The target was the putative holo-[acyl-carrier-protein] synthase of Schizosaccharomyces pombe.

Target sequence: MGLGIDILKISRISRLIQRSPEWEKNFLKKCLCENEIKKYNLIKSNSSLPRLSEQAKWLAVRWCVKEAVFKALQPNFRVYMSMMEYVRTPTGYPSVVIHDPRFPLSPVMVSVSHEEDLVVANALYLPSMPKT

Starting antibody Fv, with heavy and light chains each numbered sequentially: VH: EVQLVQSGAEVKKPGASVKVSCKASGYTFTDYDMHWVRQAPGQGLEWIGYIDPESGETTYARKFQGRVTMTADTSTSTVYMELSSLRSEDTAVYYCARARHPRYPGFAYWGQGTLVTVSS VL: DVQVTQSPSSLSASVGDRVTITCRSSQSLSLEELFFLISWYLHKPGKAPQLLIYELVARASGVPDRFSGSGSGTDFTLTISSLQPEDFATYYCQQKSKGTYTFGQGTKVEIK

Co-folded model of the target and the binder:
């Protein structure tokens, strides 16, 4: 069993995206899975309306959640953030899919909250138990 | 590896019923819903409904309400779809399908299909 | 049940062409809903359907990167960036809505 928590300022991500296209490129490659990169690019291209702050919030949520999951899985497993995919149903139920054969079903529960400039994420690792 | 193996082709007369089976292997049978989809000649894919094999609960497309019954046998990892009061327009290939994930859409696994022919 | 209208119903194209297939939902969807609810399939005669795209944009395993998905509001699209001979097939979009699933009527892609 493992617990992870992370907190992150959205404005930090805003400044980094604005000042460094290279940082954004490297962050996407390191921290997002392929499906998340496609979703991010669609958000960027979908409207002249989406502000840098909404792009930054989307990235901040994923970074924060993946940091929490990473912390919750240590020391039991080493899982790169690019293997993780944050998925949220239309009803808002968050989950993290791990694209690793060791985890055909996610071993973690996650919760995410944000207020103004802050994102907070928690992750609970529950080892596999004998099941029916 | 996930496999869905369906029963063989059927020929039925109008007014009869048909029961098609789909045997699942390579995964925990009760973790995933099983869907049924058909394609009539010259027509598109049409979703019929699904069953949760753990609870036996079903959801059917409105078009099939009252004519379709789905059941599951967890001891053999097999689902069944029965369609009653058959008409000629029910002639189709019937597929069972499973999503790639227990909670997310996207039917990644399909049976080989079962041709059901309804003719006088 | 939500209705999904797919266009065109058929098209002819040459190898190397860019092809776009569009589906329209009877219901306007947020981008978050589109990311969850929309899938695309390929179906060839005599074979089971094959999942191409899930979650609006995600390629299923083994699907070449010439296939891509996009969408907003009521409209969602499948694009084949450079049509290949093996891409002759019928394509279907699918939308999940409140426990039910709806396929578009299909687009038959024929090679000239």
């Amino acid at each position: 069993m493992g617990l992870g928590i992370d907190i992150l300022k959205i404005s930090r991500i805003s400044r980094l995206i604005q000042r460094s296209p290279e940082w954004e490129k490297n962050f996407l490659k390191k921290c997002l899975c392929e499906n998340e990169i496609k979703k991010y690019n669609l958000i960027k291209s979908n409207s002249s309306l989406p502000r840098l702050s909404e792009q930054a919030k989307w990235l901040a949520v994923r970074w924060c959640v993946k940091e929490a999951v990473f912390k919750a899985l240590q020391p039991n497993f080493r899982v790169y953030m690019s293997m993780m995919e944050y998925v949220r149903t239309p009803t808002g139920y968050p989950s993290v899919v791990i694209h690793d054969p060791r985890f055909p079903l996610s071993p973690v529960m996650v919760s995410v909250s944000h207020e103004e400039d802050l994102v907070v994420a928690n992750a609970l690792y529950l080892p596999s138990m004998p099941k029916t | 590896e996930v496999q869905l193996v369906q029963s063989g082709a059927e020929v039925k007369k109008p007014g009869a019923s048909v029961k098609v089976s789909c045997k699942a292997s390579g995964y925990t049978f009760t973790d995933y819903d099983m869907h049924w989809v058909r394609q009539a000649p010259g027509q598109g894919l049409e979703w019929i409904g699904y069953i949760d094999p753990e609870s036996g609960e079903t959801t059917y497309a409105r078009k099939f309400q009252g004519r379709v019954t789905m059941t599951a046998d967890t001891s053999t990892s097999t689902v069944y779809m029965e369609l009653s009061s058959l008409r000629s327009e029910d002639t189709a290939v019937y597929y069972c399908a499973r999503a790639r994930h227990p909670r997310y859409p996207g039917f990644a696994y399909w049976g080989q299909g079962t041709l059901v022919t309804v003719s006088s | 049940d939500v209705q999904v209208t797919q266009s065109p119903s058929s098209l002819s194209a040459s190898v190397g062409d860019r092809v776009t297939i569009t589906c329209r939902s009877s219901q306007s969807l947020s981008l978050e809903e589109l990311f969850f609810l929309i899938s695309w399939y390929l179906h060839k005669p005599g074979k089971a359907p094959q999942l191409l795209i899930y979650e609006l944009v995600a390629r299923a395993s083994g699907v070449p990167d010439r296939f891509s998905g996009s969408g907003s509001g009521t409209d969602f699209t499948l694009t084949i960036s450079s049509l290949q001979p093996e891409d002759f097939a019928t394509y279907y979009c699918q939308q999940k809505s409140k426990g039910t699933y709806t396929f578009g009527q299909g687009t038959k892609v024929e090679i000239k």

All structures and changes in binding described here were predicted by computation, and none was measured.

Trial 1, light E55W, was predicted to weaken binding. In the starting design this CDR-L2 glutamate formed a salt bridge with target K39, although it also lay near the like charge of target E85. With tryptophan there, the complex could not be modelled with confidence. The likely reading is that pairing with the lysine was worth more than relief from the nearby acid, or that the large ring did not fit.

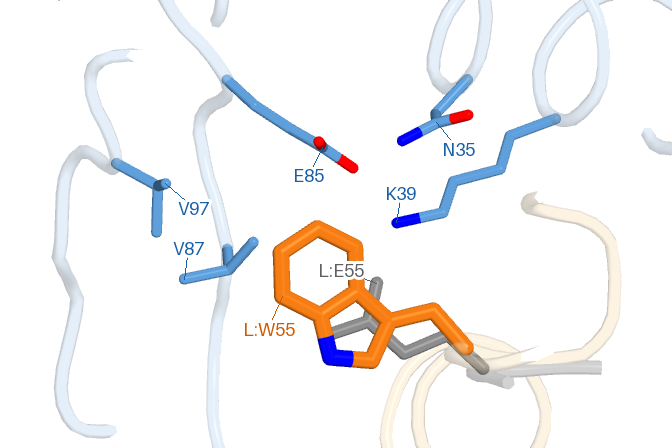
Light E55W near target K39 and E85, with the old side chain in gray, the new one in orange and target residues in blue. Dashes in these pictures mark polar contacts in a single prediction; the text follows the consensus of the predictions, so the two can differ.

Trial 2, light E32D/E33V/R59N, left predicted binding about the same. In CDR-L1, D32 gained a salt bridge with target R88, while V33 lost a glancing contact with target P90. In CDR-L2, N59 gave up the arginine's salt bridge with target E34 but replaced a like-charge approach to target K38 with a hydrogen bond. Elsewhere, heavy H101 settled against target V97, and light E55 took over from light Y54 in hydrogen bonding to target N35. Gains and losses may have cancelled, and the starting design remained the running best.

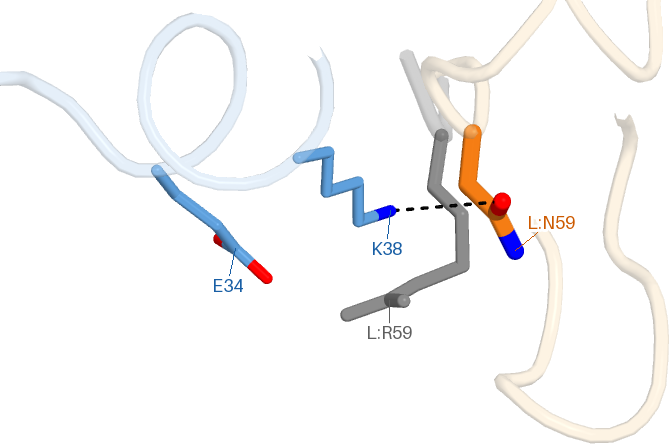
Light R59N with target E34 and K38.

In trial 3, heavy H101K/P102L with light E32W gave a poorer predicted binder. In CDR-H3, H101 had grazed target V97 and P102 had rested against target L105, whereas light E32 had no consistent partner. The variant had no reliable placement on the target. Losing the proline may have loosened the loop, but its effect could not be separated from the other two substitutions.

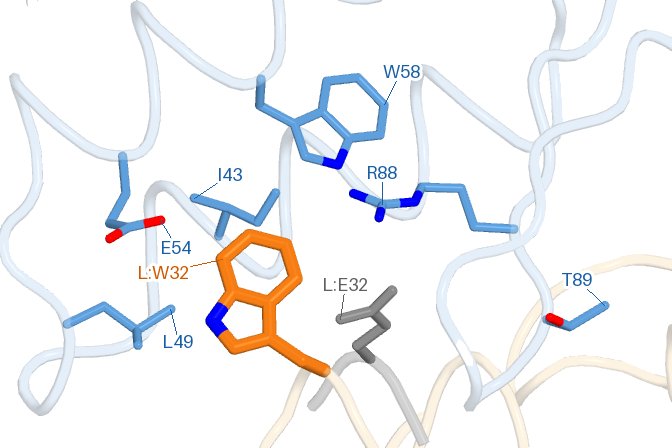
Light E32W with target residues including I43, W58 and R88.

Trial 4 made heavy P102Y alone, and the result was expected to be a weaker binder. No dependable model showed what replaced the proline's contact with target L105. Proline both restricts the backbone and offers a compact nonpolar surface, so this part of CDR-H3 may need its shape more than a larger side chain. That would also fit the leucine variant in trial 3.

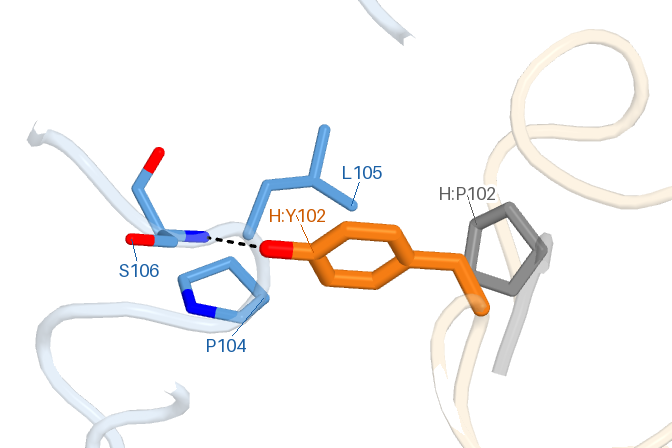
Heavy P102Y beside target P104, L105 and S106.

Trial 5 combined heavy D31A with light L31G and was predicted to weaken binding. The CDR-H1 aspartate had only brushed target L105, but the CDR-L1 leucine had lain against L42 and I43 on a target helix. The variant's binding geometry was uncertain. Glycine would leave that hydrophobic patch uncovered and make the loop more flexible, a plausible cause, though neither substitution was tested alone.

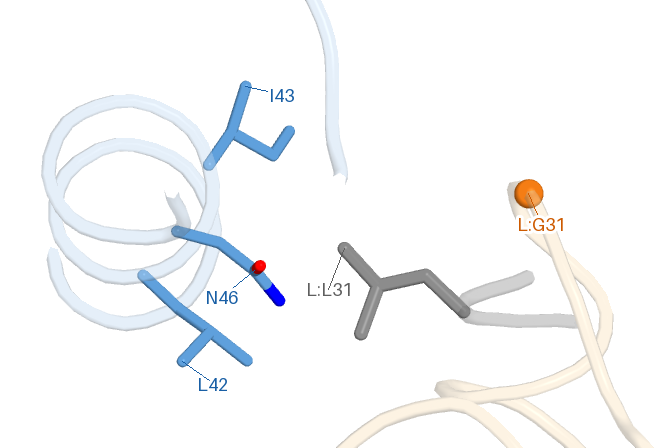
Light L31G with target L42, I43 and N46.

Trial 6, heavy Y104R, produced a better predicted binder and became the running best. The CDR-H3 tyrosine had packed against target V87 and hydrogen bonded to target S95, both on strands. Arginine kept the packing and lost the hydrogen bond, so the contacts did not explain the gain. A positive charge in the neighbourhood of target E85 may have helped, but no salt bridge was seen in this model.

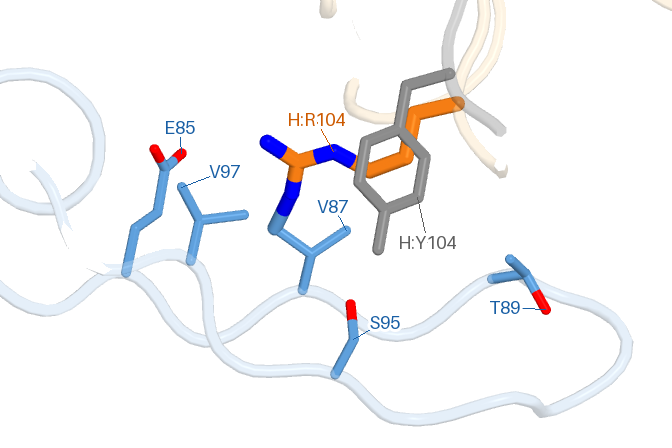
Heavy Y104R with target residues including E85, V87 and S95.

Trial 7 added light L34E, which was predicted to weaken binding greatly. This CDR-L1 leucine had no stable contact with the target, and the variant could not be placed reliably, so no lost contact accounted for the result. One possibility is that the leucine supported the loop carrying light L31, F35 and F36, a job for which a charged side chain would be poorly suited.

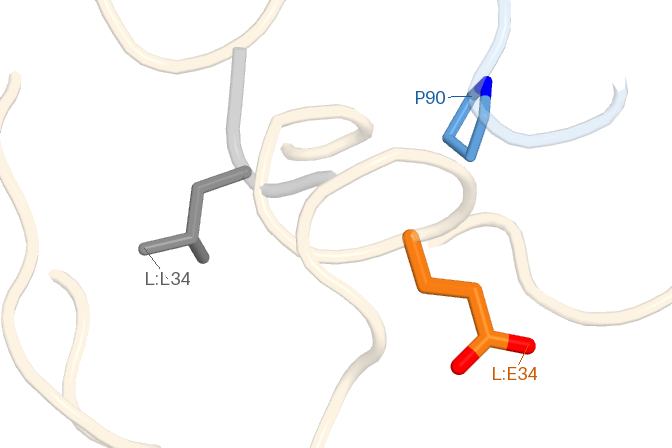
Light L34E, overlaid on the earlier design's pose, near target P90.

Trial 8, heavy E54K/R103D with light A58L, yielded a far better predicted binder, and all three substitutions joined heavy Y104R in the running best. Heavy R103 had leaned on target Y93, whereas the shorter aspartate sat against target T89 and S95 and hydrogen bonded to the serine. Light L58 kept the alanine's contact with target N35 and also reached target K39. In CDR-H2, K54 lost the glutamate's marginal contact with target K131.

The binder also shifted on the target. Light E32 gained a salt bridge with target R62, light F36 met target R88, and light K96 hydrogen bonded to the backbone of target P90. Heavy T30 and D52 lost their bonds to target K131, and heavy R104 moved off target V87. The gain may have come from this broader rearrangement and could not be assigned to one substitution.

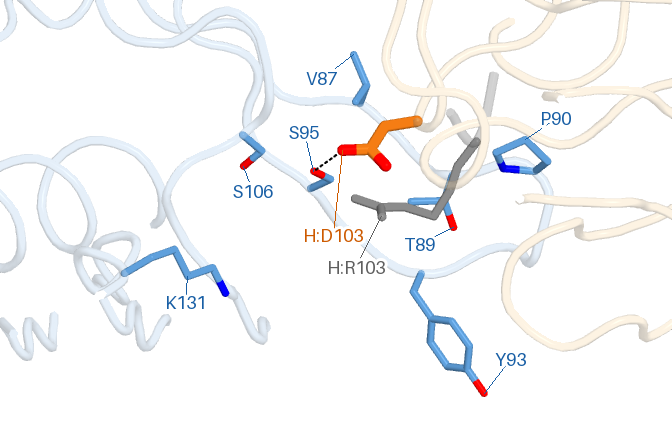
Heavy R103D with target residues including T89, Y93 and S95.

With light V57E, the design in trial 9 was expected to be a much weaker binder. The CDR-L2 valine had made only light contact with target K38, K39 and L42. A glutamate might seem a good match for two lysines, yet no trustworthy complex emerged. The position probably faced the nonpolar stems of those lysines and the leucine, where a carboxylate would lose water without finding a charged partner.

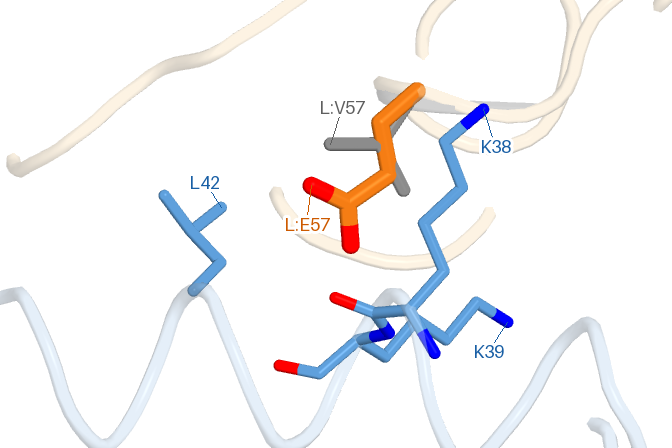
Light V57E, superimposed on the earlier design's pose, with target K38, K39 and L42.

Trial 10, heavy D103E with light F36Y/L58N, gave a far poorer predicted binder. It lengthened the acid that hydrogen bonded to target S95, added a hydroxyl to the ring lying on target V87 and R88, and put a polar amide in place of the leucine beside target N35 and K39. The model was too uncertain to show new contacts. Each change was chemically modest, but any of them could have disturbed a close fit.

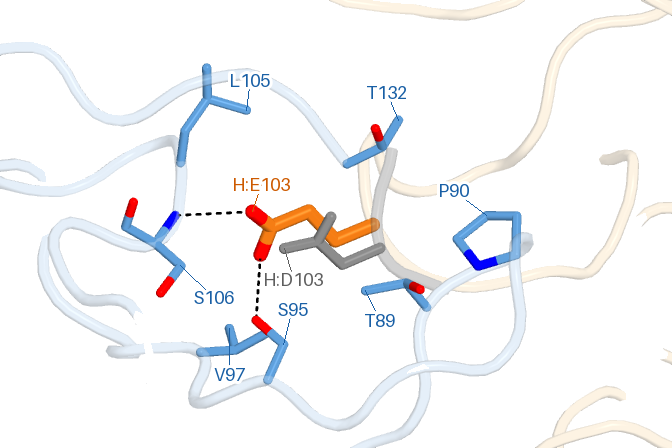
Heavy D103E with target residues including T89, S95 and V97.

In trial 11, heavy D31Y/R104S with light L58H was predicted to weaken binding sharply. In the running best, heavy D31 lay against target L105, and heavy R104 by now formed a salt bridge with target E85, despite the nearby positive charge of target K39. Serine could not keep that bridge, and histidine would present a more polar surface than light L58 to target N35 and K39. Without a credible bound structure, these remained possible causes only.

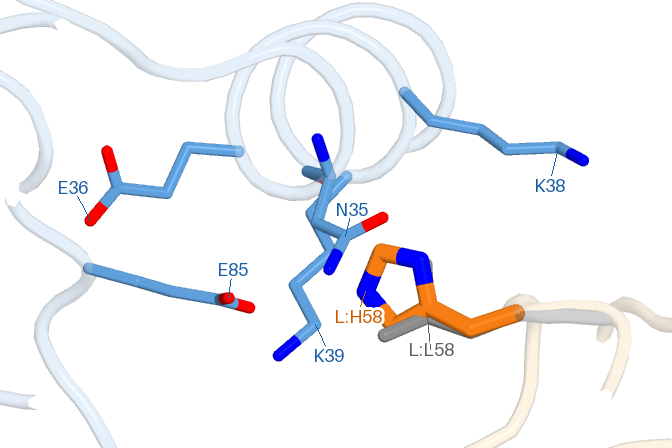
Light L58H, overlaid on the earlier design's pose, with target residues including N35, K38 and K39.

Trial 12 introduced heavy R104K with light F36Y/E55Y, and the variant was expected to be a much weaker binder. Its position on the target was unresolved. Lysine kept the charge facing target E85 but lacked arginine's broad hydrogen-bonding group, while light Y36 added a hydroxyl near target V87 and R88. Light Y55 removed the acid paired with target K39, echoing the aromatic replacement in trial 1, although its share of the loss was unknown.

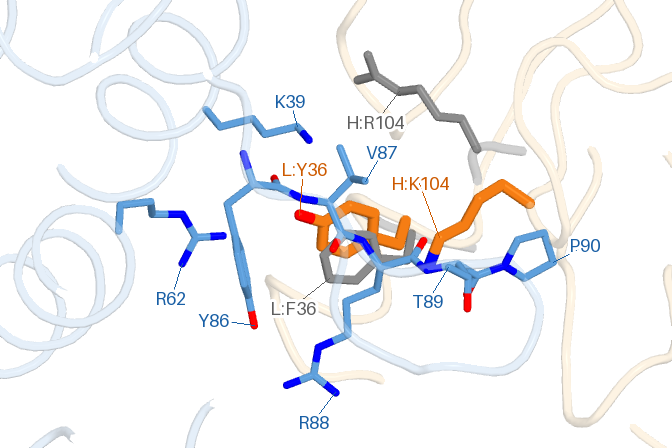
Light F36Y and heavy R104K, laid over the earlier design's pose, with target residues including K39, V87 and R88.

Trial 13, heavy D33Y with light V57I, was predicted to strengthen binding, and both substitutions were carried into the running best. The CDR-H1 aspartate had lacked a regular partner, whereas tyrosine reached T91 in a target loop. Isoleucine turned the valine's faint contact with target K38 and K39 into firmer packing, consistent with the nonpolar preference inferred from trial 9. Both substitutions added contact, and either or both could have supplied the gain.

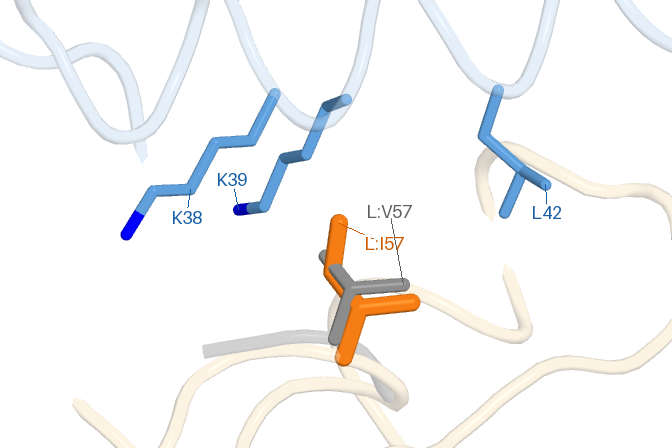
Light V57I with target K38, K39 and L42.

Trial 14, light F35D/F36Q/Y101F, made a far poorer predicted binder. Light F35 had covered target K39, L42 and I43. The aspartate still touched the lysine, made a backbone hydrogen bond to it and gained a salt bridge with target R62, but no longer covered the two hydrophobic residues. Light Q36 kept target R88 and lost target V87, while position 101 in CDR-L3 skimmed target P90 with either ring.

Elsewhere, light L31 lost target L42 and met target E54, and light E32 lost a hydrogen bond to target W58. Light S72 and K96 gained hydrogen bonds to target N46 and the backbone of target T89, respectively. The new polar contacts apparently could not repay the loss of hydrophobic packing.

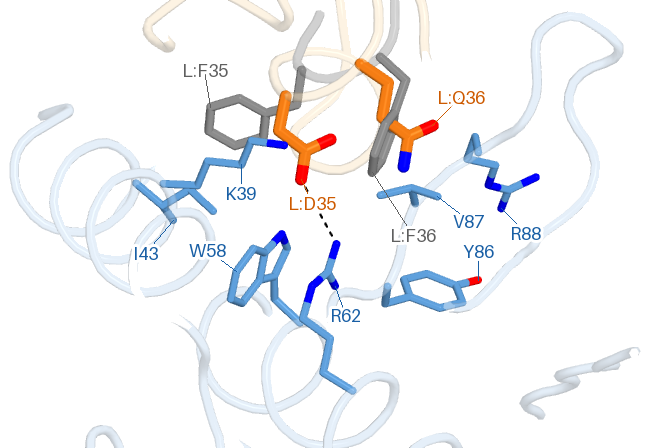
Light F35D/F36Q with target residues including K39, I43, R62, V87 and R88.

Trial 15, heavy Y33D/D103E/R104Y, was predicted to weaken binding by a large margin. Returning to heavy D33 removed the contact with target T91. Heavy E103 still hydrogen bonded to target S95 but packed against target V97 instead of T89 and S95. Heavy Y104 touched target E85 and V97, exchanging the salt bridge for a hydrogen bond and losing the contact with target V87 that arginine had regained. Light E55 added packing on target K39. The lost charge pair and the lost packing around target T89 and T91 were all plausible contributors.

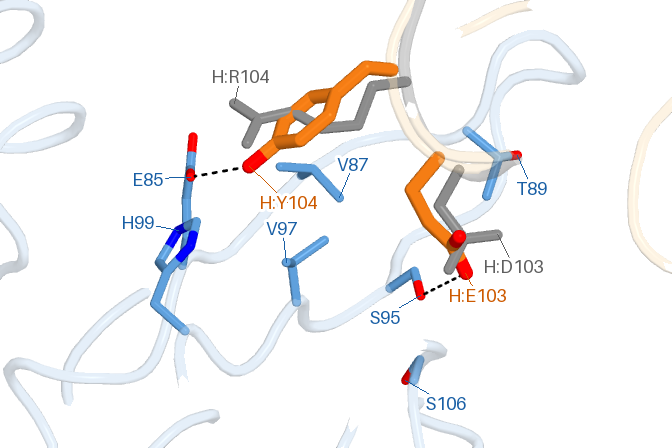
Heavy D103E/R104Y with target residues including E85, V87, T89, S95 and V97.

Trial 16, heavy R100L, made no appreciable difference to predicted binding and was not kept. Neither arginine nor leucine at this CDR-H3 position engaged the target consistently, which probably explained why removing the charge mattered so little.

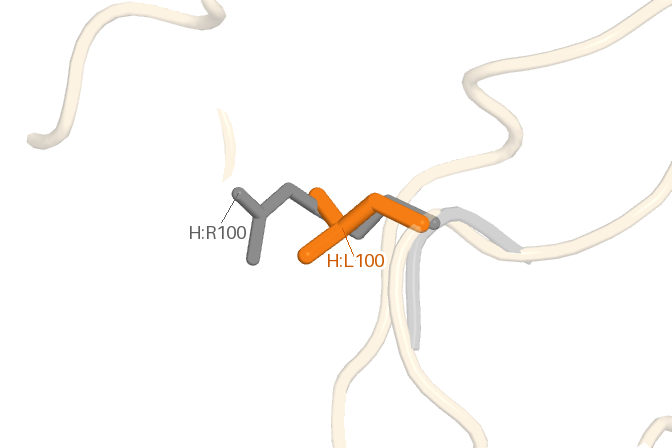
Heavy R100L, with no target residue close enough to be drawn.

The best design overall came from trial 13 and carried heavy D33Y/E54K/R103D/Y104R and light V57I/A58L. It was a far better predicted binder than the starting design, and its interface was modelled with confidence.

Final sequence: VH: EVQLVQSGAEVKKPGASVKVSCKASGYTFTDYYMHWVRQAPGQGLEWIGYIDPKSGETTYARKFQGRVTMTADTSTSTVYMELSSLRSEDTAVYYCARARHPDRPGFAYWGQGTLVTVSS VL: DVQVTQSPSSLSASVGDRVTITCRSSQSLSLEELFFLISWYLHKPGKAPQLLIYELILRASGVPDRFSGSGSGTDFTLTISSLQPEDFATYYCQQKSKGTYTFGQGTKVEIK

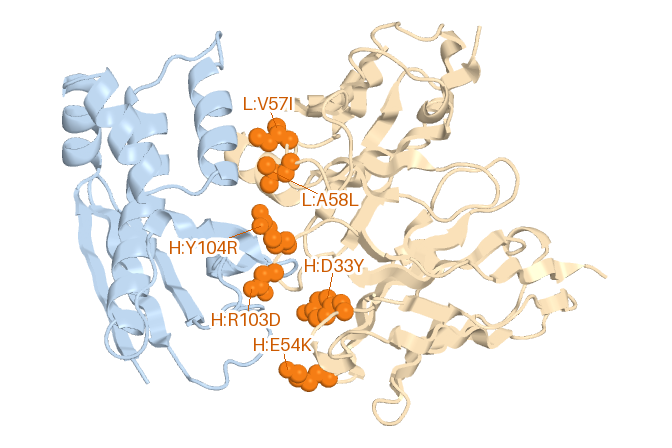
The whole final complex, with the target in pale blue, the binder in pale orange and the side chains that differ from the start as orange spheres.

Against this target, the predictions favored nonpolar cover for the helical residues K38, K39, L42 and I43, supplied by light L31, F35 and I57, with light L58 alongside on target N35. On the target's strands, they favored a phenyl ring at light 36 against V87 and R88, a short acid at heavy 103 hydrogen bonding to S95, and arginine at heavy 104 pairing with E85. The target's loops were met by an aromatic ring at heavy 33 on T91, proline at heavy 102 on L105, and light K96 on P90. Glutamates at light 55 and 32 paired with target K39 and R62.

The clearest evidence, from single substitutions, supported keeping heavy P102 and R104, light E55, a nonpolar residue at light 57, and light L34 despite its lack of direct contact. The other preferences rested on combined changes or on modelled contacts alone. The predictions disfavored large aromatics at light 55 or heavy 102, acids at light 34 or 57, and trading the hydrophobic side chains of CDR-L1 for polar ones, even where new hydrogen bonds or salt bridges formed.